Target, a DUF7793 domain-containing protein from a Gammaproteobacteria bacterium: MDRLETDKLTLLVVEGKYLHLTIHSDEEITLEDVPAVVEFLDQFTEPVPILIERRGRYSISAAVQIAMYKGTKRRLKAVAYLERDYLDSLLTRIARVSYFQHTKVKSFYTREDAVEWLKSAFNSAPIEPGPHDRNTE

Starting binder, a nanobody: QVQLQESGGGLVQSGGSLRLSCAASRNSVTLDYMGWYRQAPGNQRELVASILKGGETNYVDSVKGRFTISRDIAENTVYLQMNSLNPEDTAVYYCKGVQAGFLGNQDYWGKGTQVTVSS

Co-folded model of the target and the binder:
Amino acid sequence: MDRLETDKLTLLVVEGKYLHLTIHSDEEITLEDVPAVVEFLDQFTEPVPILIERRGRYSISAAVQIAMYKGTKRRLKAVAYLERDYLDSLLTRIARVSYFQHTKVKSFYTREDAVEWLKSAFNSAPIEPGPHDRNTE
Amino acid sequence: QVQLQESGGGLVQSGGSLRLSCAASRNSVTLDYMGWYRQAPGNQRELVASILKGGETNYVDSVKGRFTISRDIAENTVYLQMNSLNPEDTAVYYCKGVQAGFLGNQDYWGKGTQVTVSS
């Protein structure tokens, strides 16, 4: 599966090399949104690099953010944030210390720089779903 | 949810001082970022000073040397010491808190406190 699309977010496999998460909703992200993201990432047998783009004016509680992180963290090899402004980049530095102890994390203001970093950090095997995960559920 | 309550505003003469406080609700987590913003009538809200959980501070140029932001982590409270006030500092002052997160930052705003500096 190379695409997850919900009313709140999109996850894409790009060039077989990284994931692109876009959060485009103006609605609250809730615990009900977590399982689809976790299941999409669970199809990969190795940790994957991800670009996170926060486009919508959504809200998300601390409890939901923790649930999302705990459900996905073992699948995250590196995280690039596409930031909208300076405050976001500052807060990403703080989130790096709080959440990401074994994962490379970096902020970027352009998609091109973020993608270049993700590709340079991960010239490992292509990120494709395992056949077993598609067939067992 | 975190609730923020400002206090310490009021009327002060030019050259005077005020100390603003912003208390986050009891039992809330320590916020990663707290800042003071101000809005004069007819203007947009602007950053005045901010402080990170680790103590790093930032100030807008117009208040450097006059204003000092500090925090009491145990009381989950941030302060803005405002010295050498002038009428251009007259505004509603708002406290902002932000909790950084994996997929987004959660913003919290206080209701604001009026600061009026007379000539």

The site combines a largely hydrophobic helical surface with neighbouring strands and loops. The binder's CDR3 loop makes most of the starting contacts, with Phe102 among the target's Met68, Tyr69, Leu76, Tyr99 and Phe100. Residues are numbered sequentially along each chain, not by an antibody scheme.

All structures and binding outcomes here are computed, not measured. Each design is compared with the parent sequence, the best so far.

## Design 1

Is Gly104Met in CDR3 predicted to improve or worsen binding?

Result: Neither; it looks neutral, and the parent sequence stays. Methionine keeps glycine's backbone hydrogen bond to target Gln65 and adds packing against target Tyr58, Ser59 and Ile60. Binder Leu103 loses its contact with Ile60, which may offset the gain.

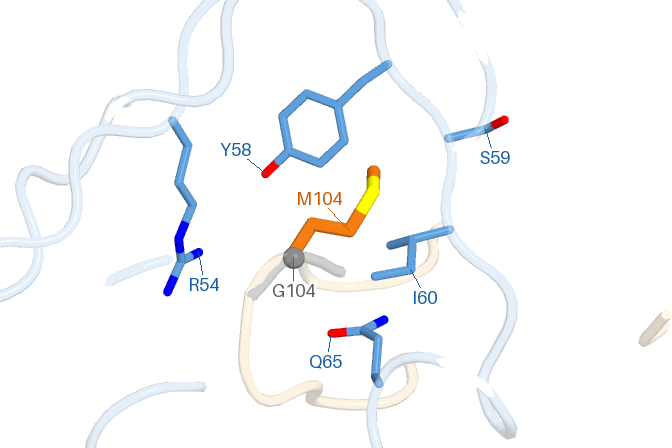
Gly104Met near target Tyr58, Ser59, Ile60 and Gln65, with the old side chain gray, the new one orange and target residues blue. The close-ups each come from a single predicted structure, whose polar contacts are dashed; only those that persist from model to model count as bonds in the text.

## Design 2

Are Leu52Val in CDR2, with Val98Ile and Phe102Trp in CDR3, likely to strengthen predicted binding?

Result: Yes, and all three enter the parent sequence. Val52 rests against target Leu90 and Ile94, which leucine only grazed. The longer Ile98 reaches target Leu87 as well as Leu91, and Trp102 adds packing with target Ile52 and Gln65. Fuller hydrophobic contact may explain the gain, but no single replacement can be credited.

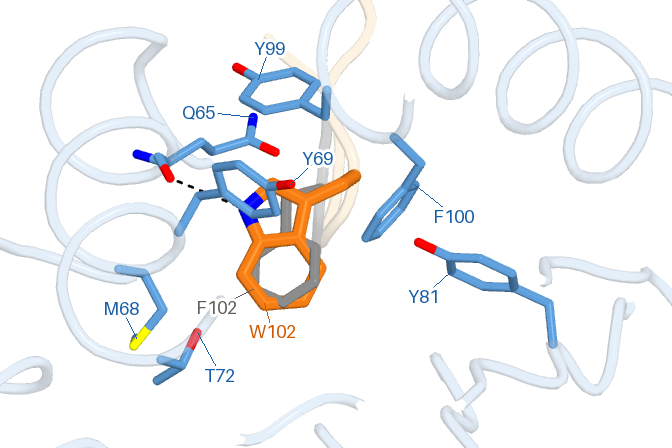
Phe102Trp among target Gln65, Met68, Tyr69, Tyr99 and Phe100.

## Design 3

Is complex formation predicted to be favoured or disfavoured by Glu56Met in CDR2?

Result: Neither, so the parent sequence stands. Glutamate forms a salt bridge with target Arg93 and a hydrogen bond with Tyr86, while uncharged methionine merely brushes Tyr86 and Leu90. Those polar links appear dispensable.

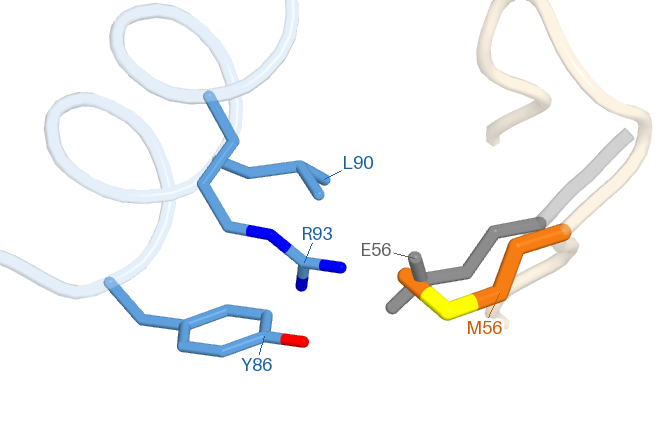
Glu56Met beside target Tyr86, Leu90 and Arg93.

## Design 4

What is the predicted effect of Gly104Met with Gln106Leu, both in CDR3?

Result: Positive, and both are carried forward. Met104 again lies along target residues 58 to 60, and Leu106 packs against target Ala62, where glutamine made only glancing contacts nearby. The backbones of binder Gly101 and Leu103 gain hydrogen bonds to target Arg54, and binder Asn105 bonds to target Asp88. Since Gly104Met alone was neutral in an earlier background, Leu106 or the pairing may be responsible.

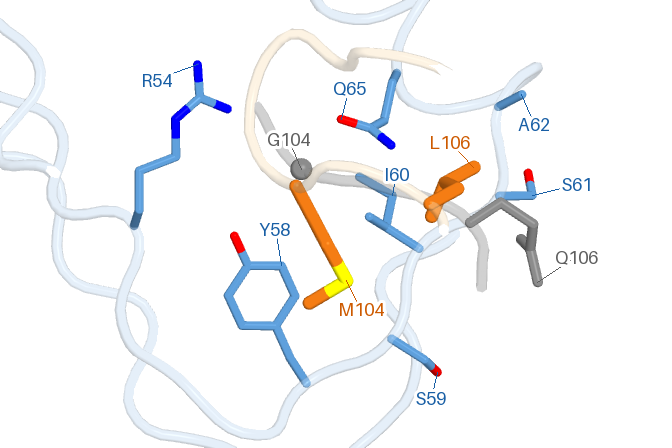
Gly104Met and Gln106Leu near target Tyr58, Ile60, Ala62 and Gln65.

## Design 5

Do Gln99Gly and Leu103Val in CDR3 improve or worsen predicted binding?

Result: They worsen it greatly, and the complex cannot be modelled reliably. In the parent sequence, Gln99 hardly meets target Ala62, while Leu103 packs against target Ile52 and makes backbone hydrogen bonds to Arg54 and Gln65. Valine may be too short, or glycine may loosen the loop.

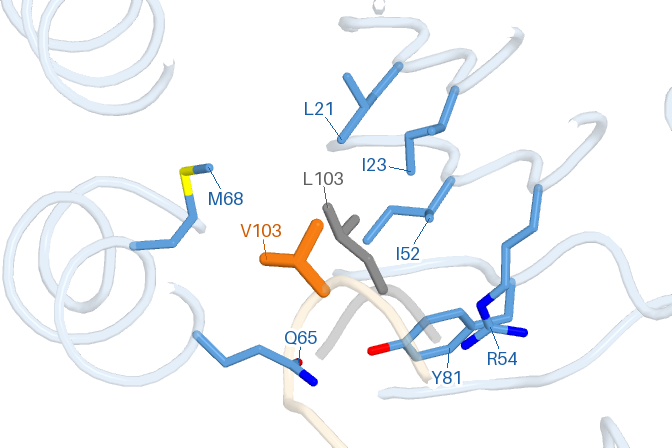
Leu103Val near target Ile52, Arg54, Gln65 and Met68.

## Design 6

Are Asp32Asn in CDR1 and Gly101Ile in CDR3 likely to strengthen modelled binding?

Result: No, they weaken it sharply, leaving no dependable pose. In the parent sequence, Asp32 lies against target Ile94, and Gly101 bonds through its backbone to target Arg54. Branched isoleucine might distort the loop, though the lost charge at 32 could also matter.

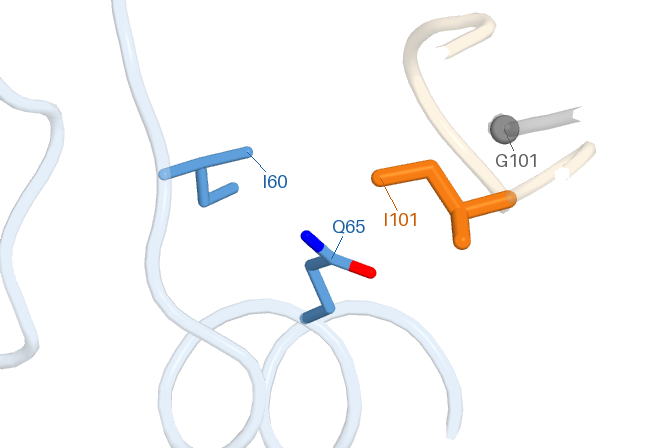
Gly101Ile near target Ile60 and Gln65.

## Design 7

Is complex formation favoured or disfavoured by Tyr33Trp in CDR1 with Ile98Val in CDR3?

Result: Disfavoured in the prediction, so neither is kept. Tryptophan touches target Leu87 as tyrosine did, but the shorter Val98 loses Leu87 and retains only Leu91. Target Arg54 also trades its hydrogen bond with binder Leu103 for one with Asn105. Thinner packing is a plausible cause, although tryptophan's bulk may contribute.

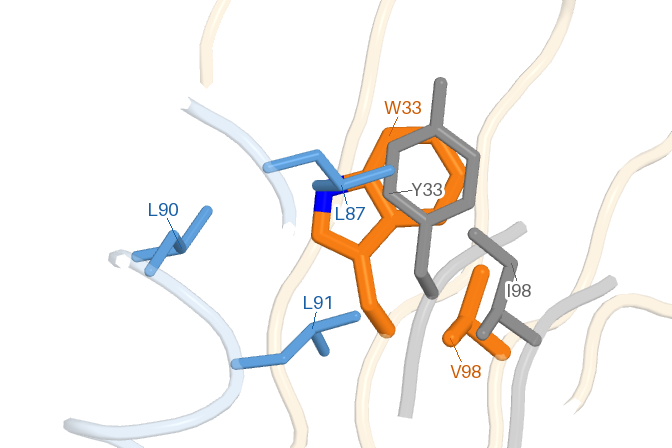
Tyr33Trp and Ile98Val beside target Leu87, Leu90 and Leu91.

## Design 8

What is the predicted effect of Asp32Trp in CDR1 with Ile98Leu and Leu103His in CDR3?

Result: Negative, and strongly so; the binder's placement becomes uncertain. The original residues pack against target Ile94, the Leu87 and Leu91 pair, and Ile52, respectively. Polar histidine may suit its hydrophobic surroundings poorly, but the added bulk at 32 and altered branching at 98 are also suspects.

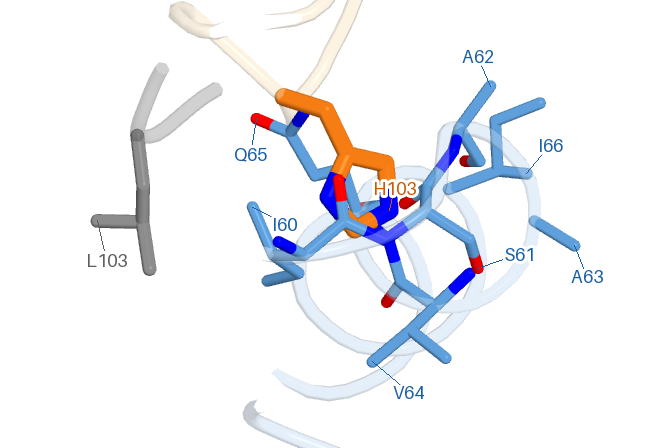
Leu103His, laid onto the parent sequence's pose, near target Ile60, Ala62 and Gln65.

## Design 9

Are Met104Lys and Asn105Pro in CDR3 expected to improve or worsen binding?

Result: They worsen it considerably. Lysine keeps contact with target Tyr58 and Gln65 and bonds to the Tyr58 backbone, but loses methionine's packing on Ser59 and Ile60. Proline still touches target Leu91 but cannot donate asparagine's hydrogen bond to Asp88. Binder Tyr33 and Ile98 both lose target Leu87, suggesting that the disturbance spreads.

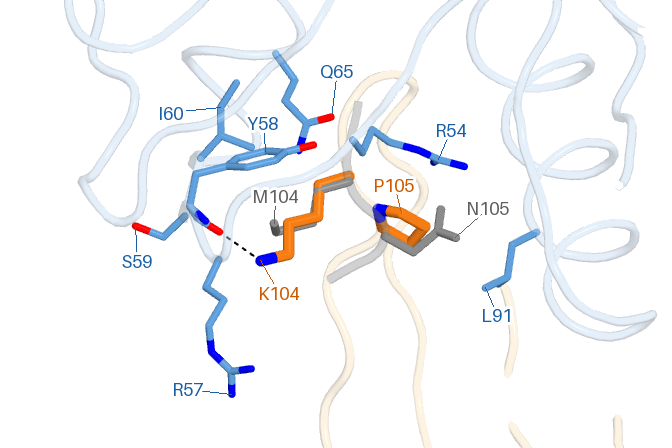
Met104Lys and Asn105Pro near target Tyr58, Ile60, Gln65 and Leu91.

## Design 10

Is predicted binding likely to be strengthened by Tyr33Phe in CDR1 with Ile98Asn and Asn105Tyr in CDR3?

Result: No, it is much weaker, and no trustworthy pose emerges. The original residues together cover target Leu87 and Leu91, with Asn105 bonding to target Asp88. Phenylalanine removes only a hydroxyl, so polarity at 98 or crowding at 105 seems the likelier cause.

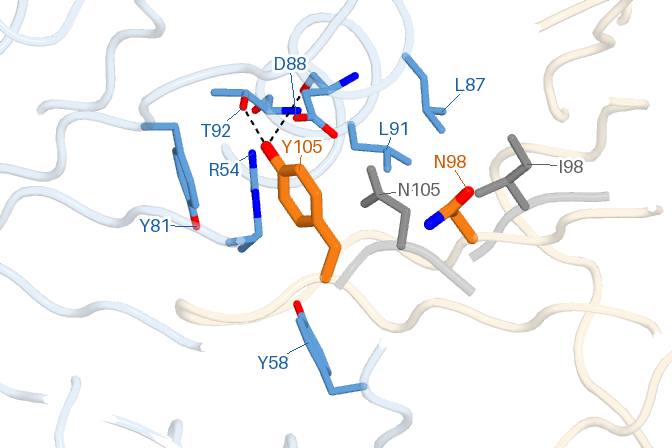
Asn105Tyr and Ile98Asn near target Leu87, Asp88 and Leu91.

## Design 11

Does the model favour or disfavour complex formation with Leu106Tyr in CDR3?

Result: It strongly disfavours it and cannot place the binder with confidence. Leucine rests on target Ala62, and tyrosine's larger, rigid ring may not fit there.

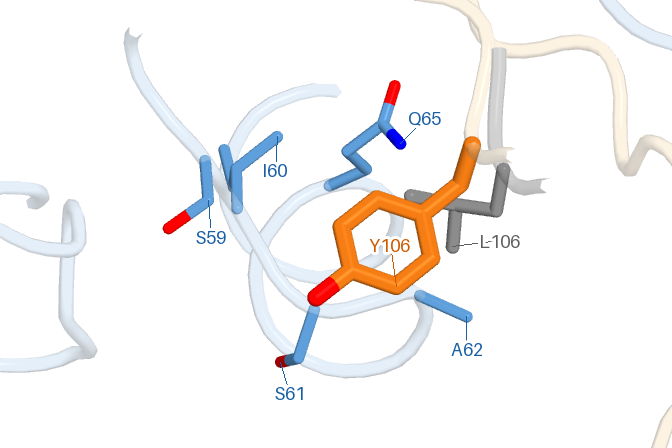
Leu106Tyr near target Ile60, Ser61 and Ala62.

## Design 12

What effect is Trp102Phe in CDR3 predicted to have on binding?

Result: Positive, and this return to the starting residue joins the parent sequence. Phenylalanine keeps tryptophan's packing with target Ile52, Met68, Tyr69, Leu76 and Phe100, and its backbone bonds to Gln65 and Tyr81, while adding Tyr99. The smaller ring seems to fit better, suggesting that Design 2 owed its gain to the other replacements.

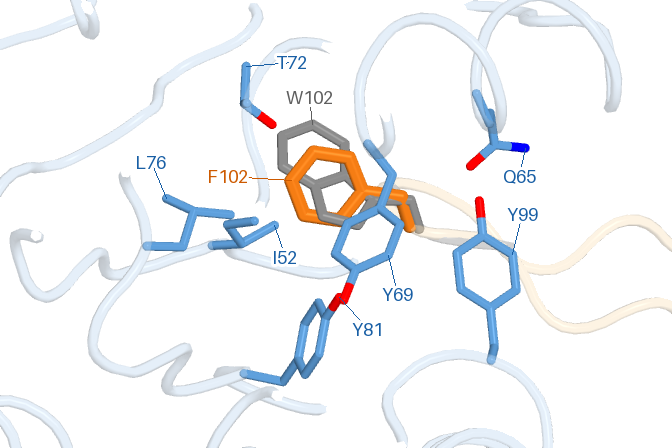
Trp102Phe among target Ile52, Tyr69, Leu76 and Tyr99.

## Design 13

Do Lys53Gln in CDR2 and Phe102Leu in CDR3 improve or worsen computed binding?

Result: They worsen it markedly. Lysine only skims target Ile94 and Ser98, and glutamine makes no lasting contact. Leu102 keeps the backbone bonds but loses target Ile52, Leu76 and Tyr99. An underfilled pocket is the likelier explanation, though that replacement is not tested alone.

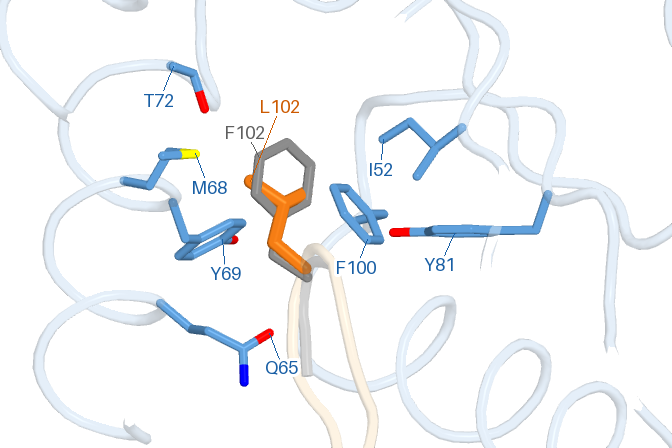
Phe102Leu among target Ile52, Met68, Tyr69 and Phe100.

## Design 14

Is Phe102Asp in CDR3 likely to strengthen binding?

Result: No, predicted binding falls steeply, with no reliable pose. Aspartate replaces the ring lying among target Met68, Tyr69 and Phe100 with a small, charged group that is probably costly to bury.

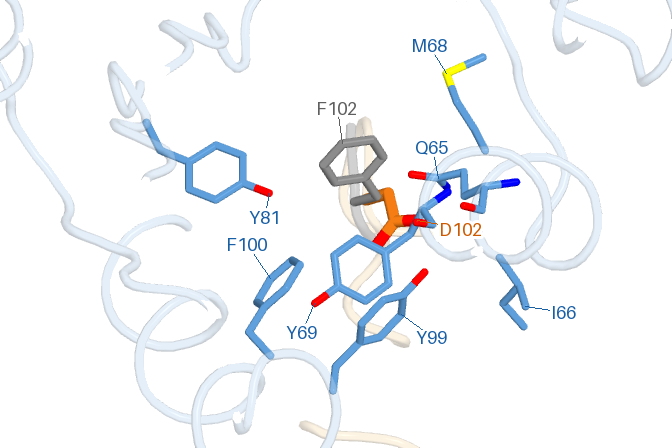
Phe102Asp, laid onto the parent sequence's pose, near target Met68, Tyr69, Tyr99 and Phe100.

## Design 15

Is complex formation favoured or disfavoured by Thr30Ile in CDR1 with Gln99Leu in CDR3?

Result: Favoured in the prediction, and both are kept. Neither residue at 30 contacts the target steadily, and Leu99, like glutamine, only grazes target Ala62. The contacts do not explain this gain.

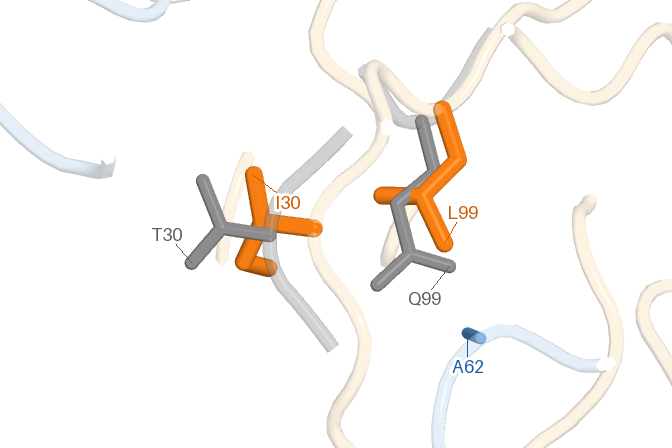
Gln99Leu and Thr30Ile, shown with target Ala62.

## What this target wants

Design 15 is the best overall, with a confidently modelled interface and far better predicted binding than the start. It carries Thr30Ile, Leu52Val, Val98Ile, Gln99Leu, Gly104Met and Gln106Leu.

Final sequence: QVQLQESGGGLVQSGGSLRLSCAASRNSVILDYMGWYRQAPGNQRELVASIVKGGETNYVDSVKGRFTISRDIAENTVYLQMNSLNPEDTAVYYCKGILAGFLMNLDYWGKGTQVTVSS

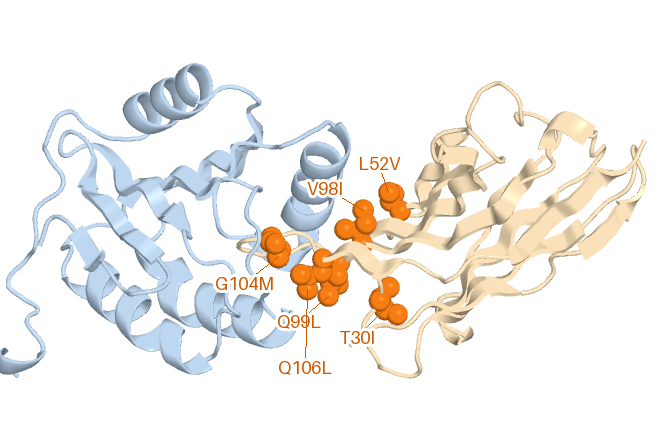
The final complex, with the target pale blue, the binder pale orange and side chains that differ from the start as orange spheres.

The predictions favour a hydrophobic CDR3, anchored by phenylalanine at 102 in the target's pocket around Met68, Tyr69 and Phe100. Binder Leu103 and Met104 extend the packing, and the backbone from 101 to 104 hydrogen-bonds to target Arg54, Gln65 and Tyr81. Leucine at 106 suits target Ala62.

Along the target's Leu87 to Ile94 surface, the favoured designs use aliphatic Val52 and Ile98, supported by Asp32 and Tyr33, with Asn105 bonding to target Asp88. The binder's Glu56 salt bridge appears optional.

The clearest things to avoid are aspartate at 102 and tyrosine at 106, and tryptophan at 102 does less well than phenylalanine. Combined replacements give less certain warnings against shrinking 98, 102 or 103, putting polar residues at 98, 103 or 104, and replacing Gly101 or Asn105.